Mutating a minibinder against a pectinesterase inhibitor domain

Our target is a pectinesterase inhibitor domain-containing protein from Fabeae.

Target sequence: MLKPLALLILFLSTIQPNNGENSLEKTCNQTPNKTLCIQYLESSPRSPNADVHEFALIMFNIMRDKATTTIIKIDKLLAGNNIRPGTREYKSLEICATIYKEIATSNARRALETLPAGDPEAAIDAANDVVRKANQCEDNFVGRISKDMRTPVSDDNKDMENVATISAAIAELLRRSS

Starting binder sequence: MKLTKKEKKEKEKNKIANELTDIVVENSKNIVKFKLAAADTDDDEVDEEANKAFQDLDEQLEKIFKIIEKLFK

Computed backbone of the complex, before any changes:
């Protein structure tokens, strides 16, 4: 009867992985918006057993994926019949498509490469640049009729600003602990 | 810097995600160009065929993107 391996398996299965679960709320309490931080991180099946380094990677993956979704949304608007080529709105959407391509293929990519390389400062810089880029996209529409007037991508810009702000905050926790 | 086995696996997954993201972004842009070129035609039959092809490609892009999300969330 091979009981040493069975005992080891039983022992390992009784060890509580409490660092991951406690770590999520502790991490999000240190961000500017803990409710959104929790919502973003809980959307990933990786988060129950994640540490702060993995939380940062999850956030930058969300950044890349949301930027890509926003690109697809903008391109559908540009291909549709409601916004004519040559208009100011069409040009503003083209600028936003370029901005979100840079977020997905440059900012988020840089952070996802530099975090495993032990450079959280570069990831913080990338996230702070994304906040500026989301605001730049939104501000291209603001000079129309009213600053309260929503753009076709206002929700996307606010969501990206939130993702980037939380990403920078979590990467800052890594920088301070190093 | 020394990479652990877990870090090396995560780096490889990230490389694949970047390649798929580039494909999605480029195909999305090409769909817009195709749709705009078809809309300039005076032939309603060509315009209808282009719209259907655009819808099919758009659906494929969304499916690919959902796979990317599942792999890397």

Every structure and binding effect here is computed rather than measured, so any of them may be mistaken.

1. The starting design is our reference, and we begin with the binder mutations N18S and K73H. N18, on the first helix, rests against target R109 and shares a backbone hydrogen bond with it, while the terminal K73 touches target S44 and P45. The pair is predicted to be damaging. The variant has no reliable placement on the target, so we cannot see why.

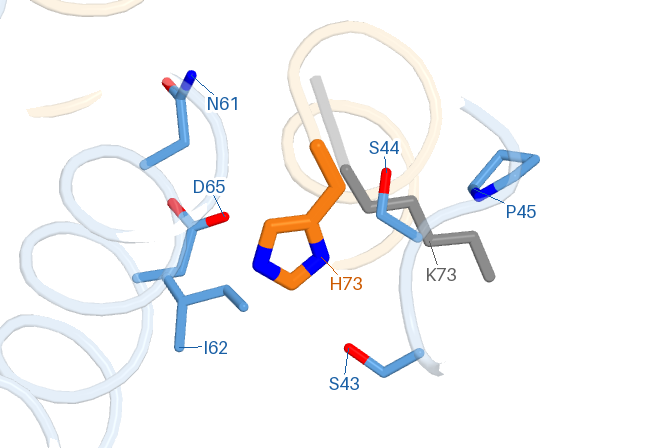
K73H near target S44, P45 and N61, with the old side chain gray, the new one orange and target residues blue. Throughout, dashed lines are the polar contacts of just the one model drawn; only those that persist from model to model count as bonds in the text.

2. Next come M1Y and S28L. M1 only grazes target A117, whereas S28, on the first helix, hydrogen-bonds to target D75. This round is predicted to be severely damaging. No dependable complex emerges, but leucine has no hydroxyl to offer an aspartate, which may be part of the cost.

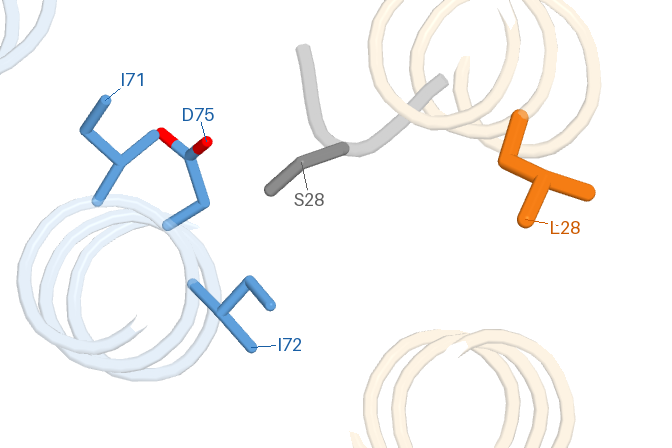
S28L overlaid on the reference pose, beside target I71, I72 and D75.

3. N18Y and K73R revisit the binder's contacts with target R109 and with the target loop at S44 and P45. The predicted effect is very damaging. The binding geometry is uncertain, so it is only a guess that tyrosine is too bulky beside R109.

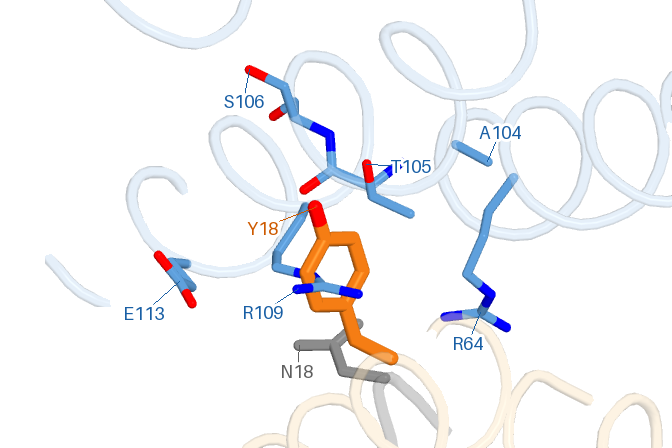
N18Y overlaid on the reference pose, among target R64, T105 and R109.

4. Now take V25Q, L36I and D58S. On the first helix, V25 lies against target I71 and K101, and L36 brushes L78, P85 and Y90. On the second, D58 forms a salt bridge with target K76. Together they are predicted to be strongly damaging. We get no trustworthy structure, though a longer, polar glutamine may fit poorly against I71.

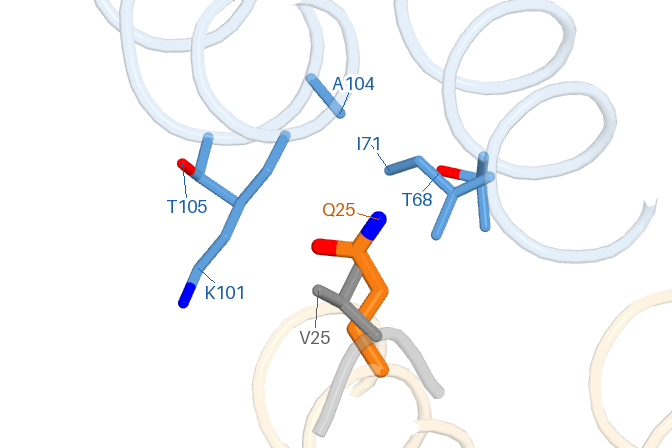
V25Q overlaid on the reference pose, near target I71, K101 and T105.

5. D22Y replaces a first-helix aspartate paired with target R109, and K73T changes the residue beside target S44 and P45. The combination is predicted to be damaging. Its contacts are unresolved, but giving up the charge opposite R109 is a plausible cause.

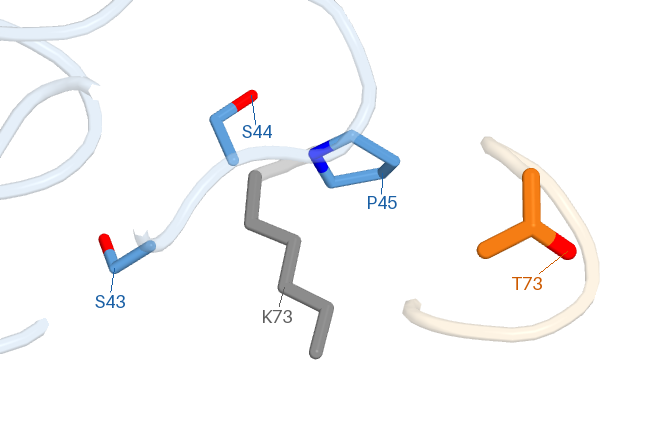
K73T overlaid on the reference pose, next to target S43, S44 and P45.

6. K6R, V25T and L36F all fall on the first helix. K6 has no steady partner, V25 meets target I71 and K101, and L36 skims the target around P85. This set is predicted to be damaging. Without a reliable complex, we can only suspect that threonine's hydroxyl suits this spot less than valine's methyl.

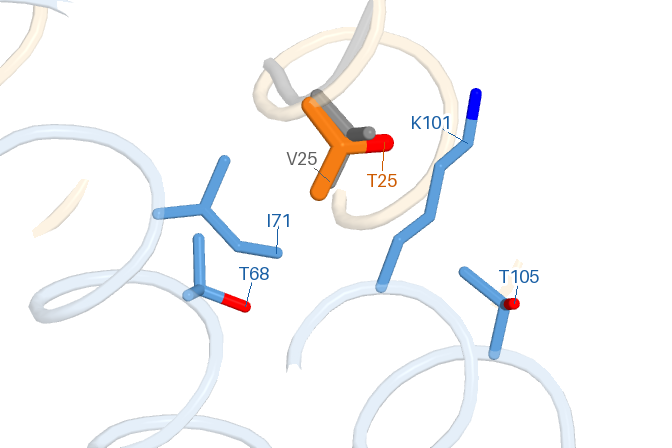
V25T among target T68, I71, K101 and T105.

7. V25L, S28T and D58P alter the contacts with target I71 and K101, with D75, and with K76, respectively. The round is predicted to be damaging, leaving the start as our reference. The binder finds no convincing position. Proline may disturb the second helix, although either companion could also be responsible.

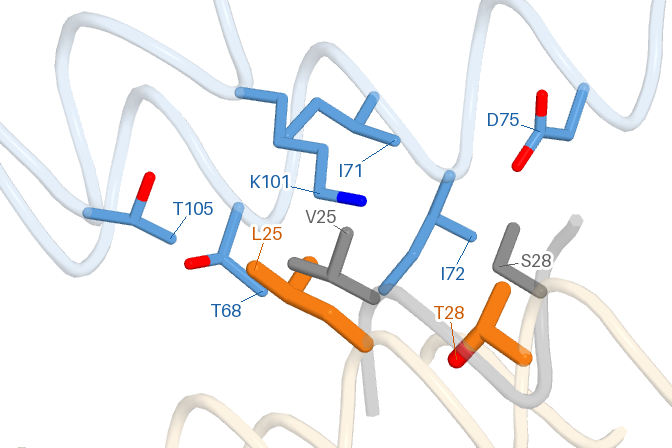
V25L and S28T facing target I71, D75 and K101.

8. Consider L36Y with D58S. L36 scarcely reaches target L78, P85 and Y90, and D58 holds its salt bridge to target K76. The pair is predicted to be highly advantageous and becomes the reference. Y36 settles against L78, P85 and Y90 and hydrogen-bonds to the L78 backbone, while S58 still touches K76 without the salt bridge. Binder K29 also escapes the like charge of target K101. Tyrosine's reach and hydroxyl offer a likely explanation, though neither mutation is tested alone.

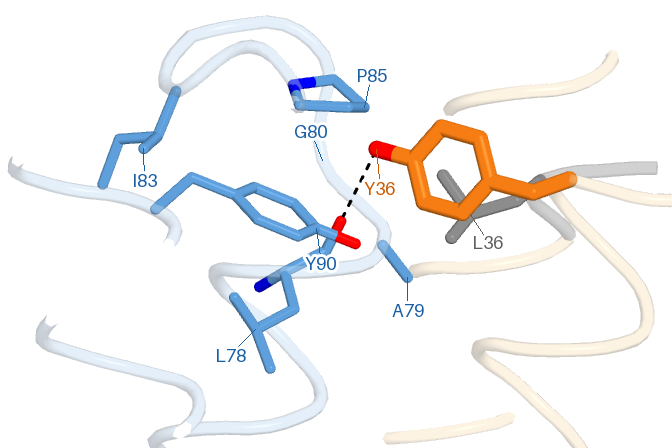
L36Y beside target L78, P85 and Y90.

9. On that background we try S28T, K29H and F65N. S28 and K29 both hydrogen-bond with target D75, the latter through backbone, and F65 on the second helix covers target D65 and T68. The result is predicted to be damaging. T28 keeps its bond and N65 makes one to T68, but H29 hardly meets D75, and binder V24 and V25 lose some packing. Poorer nonpolar contact there may outweigh the gains.

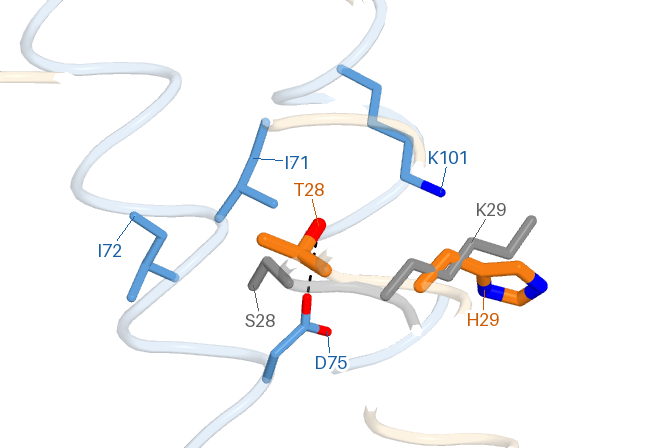
S28T and K29H near target I71, D75 and K101.

10. N51Y and E69K sit on the second helix, where N51 touches target N81 and E69 lies against the like-charged target D65. These mutations are predicted to be damaging. Y51 contacts target G80 and N81, but K69 forms no salt bridge with D65, and binder K35 loses a hydrogen bond to N81. Perhaps the ring displaces a useful neighbor while the charge reversal earns little.

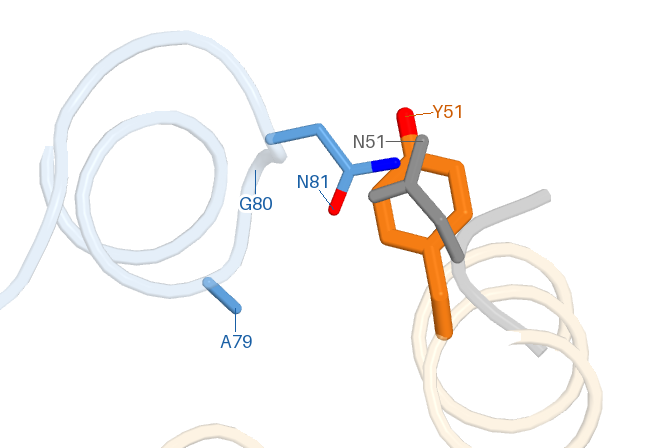
N51Y alongside target A79, G80 and N81.

11. The next pair is A17T and Q55F. A17, on the first helix, just brushes target R64, while Q55, on the second, leans on target K76 and hydrogen-bonds to its backbone. The change is predicted to be heavily damaging. T17 adds little, and F55 only grazes K76. Losing the glutamine's hydrogen bond probably contributes, as may packing lost elsewhere.

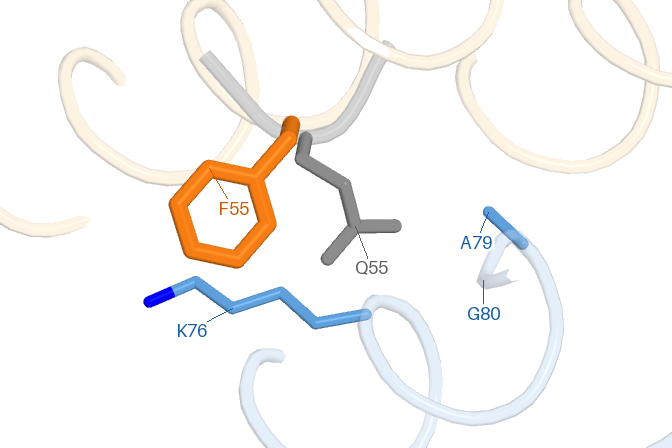
Q55F near target K76, A79 and G80.

12. Here we combine V25I, F65Y and E69Q. V25 contacts target I71 and K101, F65 contacts target D65 and T68, and E69 also sits against D65. They are predicted to be tolerated, with no real change, so the reference stays. I25 preserves valine's contacts, and Y65 and Q69 both hydrogen-bond to D65. Those gains may be offset by binder E59 losing its salt bridge to target K76.

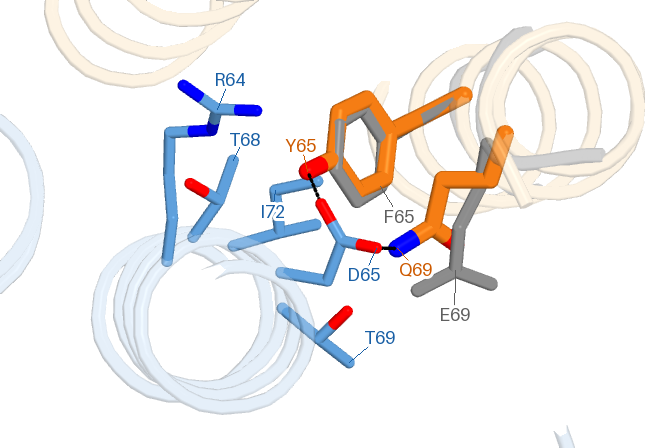
F65Y and E69Q opposite target D65, T68 and I72.

13. Y36I, S58V and F65Y change the tyrosine at target L78, P85 and Y90, the serine at target K76, and the ring over target D65 and T68. The trio is predicted to be tolerated, about level with the reference, and is not carried forward. I36 makes only glancing contact, but V58 reaches target D75 as well as K76, and Y65 bonds to D65. Gains on one helix may balance losses on the other.

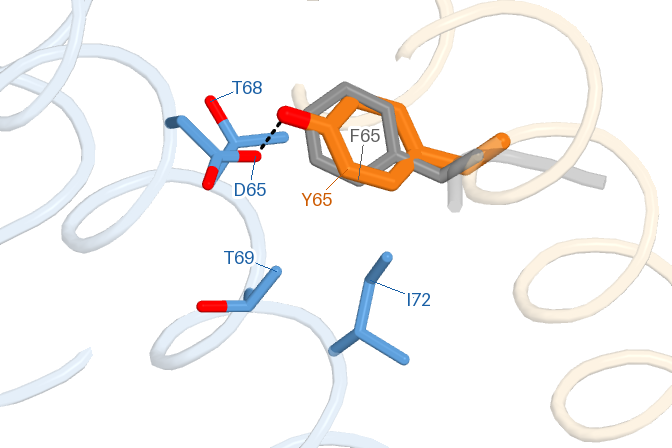
F65Y with target D65, T68, T69 and I72.

14. S58V, L61S and F72E run along the second helix. S58 touches target K76, L61 touches target I72, and F72 skims target N61 and R64. This round is predicted to be advantageous, and all three mutations enter the reference. The binder shifts: V58 lies against target D75 and K76, S61 still meets I72, and E72 forms a salt bridge with R64 despite the nearby target D65. Binder N14 and N18 also bond to R64, and S28 to target K101. The new charge pair may help, but we cannot separate the contributions.

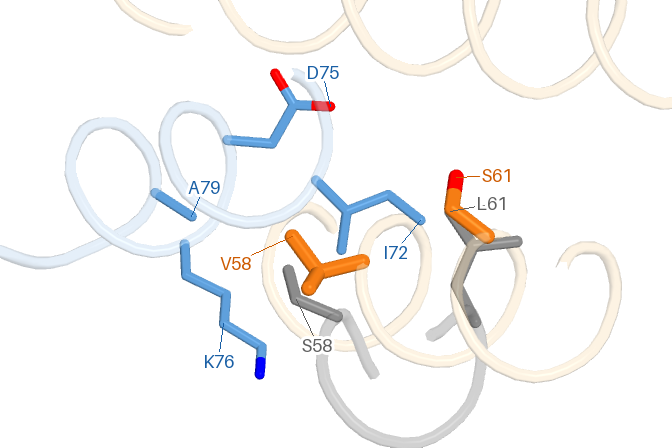
S58V and L61S facing target I72, D75 and K76.

15. Back on the first helix, we make V25L and S28N. V25 now rests on target K101, and S28 hydrogen-bonds to both target D75 and K101. The outcome is predicted to be severely damaging. There is no credible complex to inspect, but the larger side chains may crowd a close approach between helices.

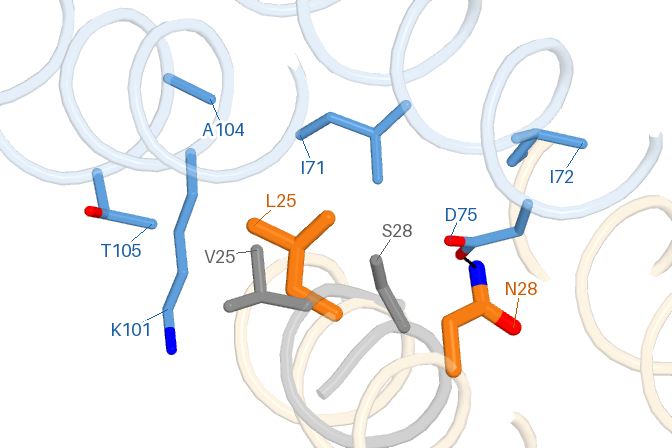
V25L and S28N among target I71, D75 and K101.

16. What about N18D with F65T? N18 hydrogen-bonds with target R64 and R109, and F65 spans target D65, T68 and T69. The pair is predicted to be tolerated, essentially neutral, and we keep the reference. D18 makes salt bridges to both arginines, while T65 has only slight contact. The lost ring and the like charge of target E113 near D18 may cancel the benefit.

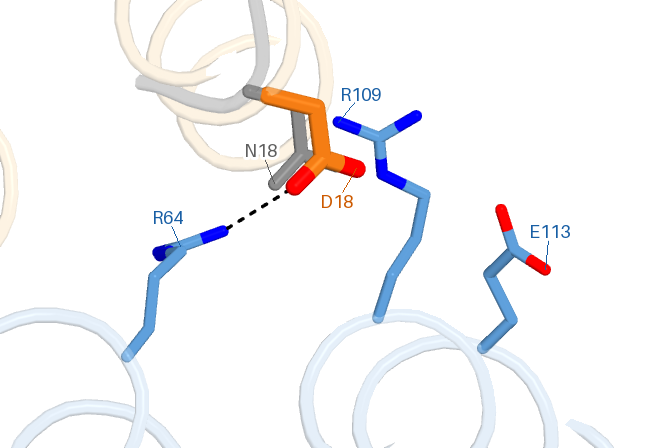
N18D near target R64, R109 and E113.

17. N18E, S28L and K73V replace the asparagine at target R64 and R109, the serine between target D75 and K101, and a lysine that now only brushes target P45. They are predicted to be very damaging. The binder moves, E18 touches R64 without a salt bridge, and V73 stays peripheral. L28 meets target I71 and I72, which seems a poor trade for serine's hydrogen bonds.

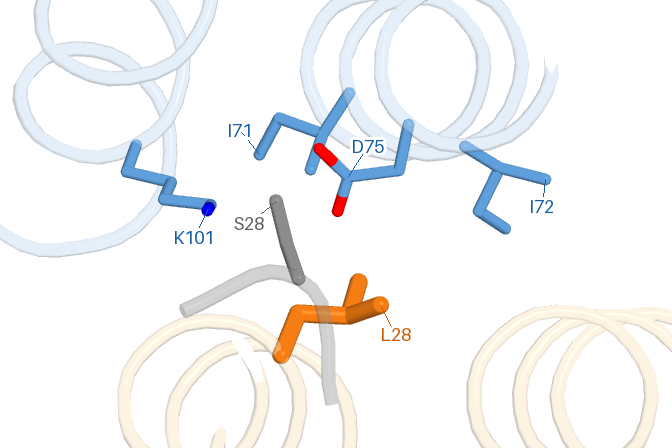
S28L amid target I71, I72, D75 and K101.

18. V24S and S28A change a first-helix valine lying on target T68 and I72 and the serine bonded to target D75 and K101. The predicted effect is strongly damaging. No reliable placement results, but stripping away a nonpolar contact and a bonding hydroxyl together is a reasonable explanation.

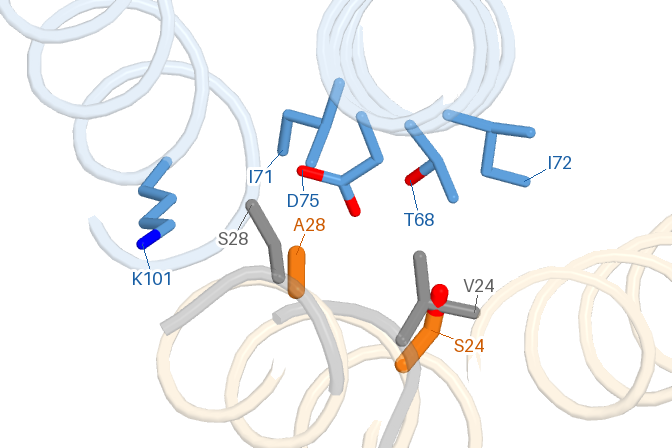
V24S and S28A opposite target T68, I72, D75 and K101.

The best design overall comes from round 14. It carries L36Y, D58V, L61S and F72E relative to the start, a combination predicted to be highly advantageous.

Final sequence: MKLTKKEKKEKEKNKIANELTDIVVENSKNIVKFKYAAADTDDDEVDEEANKAFQDLVEQSEKIFKIIEKLEK

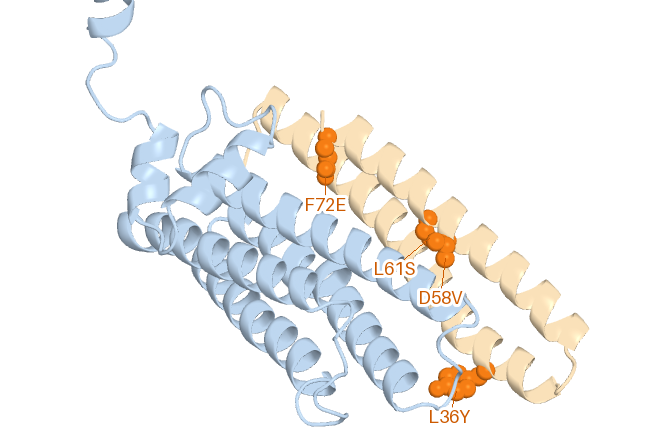
The whole final complex, with the target pale blue, the binder pale orange and side chains that differ from the start as orange spheres.

So what does this target want? Since mutations always come in groups, each preference is an inference. On the binder's first helix, the predictions favor serine at 28, bonding to target D75 and K101, supported by valine at 24 and valine or isoleucine at 25. They favor asparagine or aspartate at 18 and aspartate at 22 for the patch formed by target R64 and R109. Tyrosine at 36 suits target P85 and Y90, and in the final model it hydrogen-bonds to target E94.

On the second helix, the predictions favor serine or valine at 58 against target K76, glutamine kept at 55, and glutamate at 72 opposite target R64. Serine suffices at 61, and 65 accepts phenylalanine, tyrosine or threonine in the combinations tried. They argue against proline at 58, aromatic rings at 18, 22, 51 or 55, and polar residues at 24 or 25. Above all, they argue against replacing S28: every variant that does so, with a larger side chain or a smaller one, is predicted to be damaging.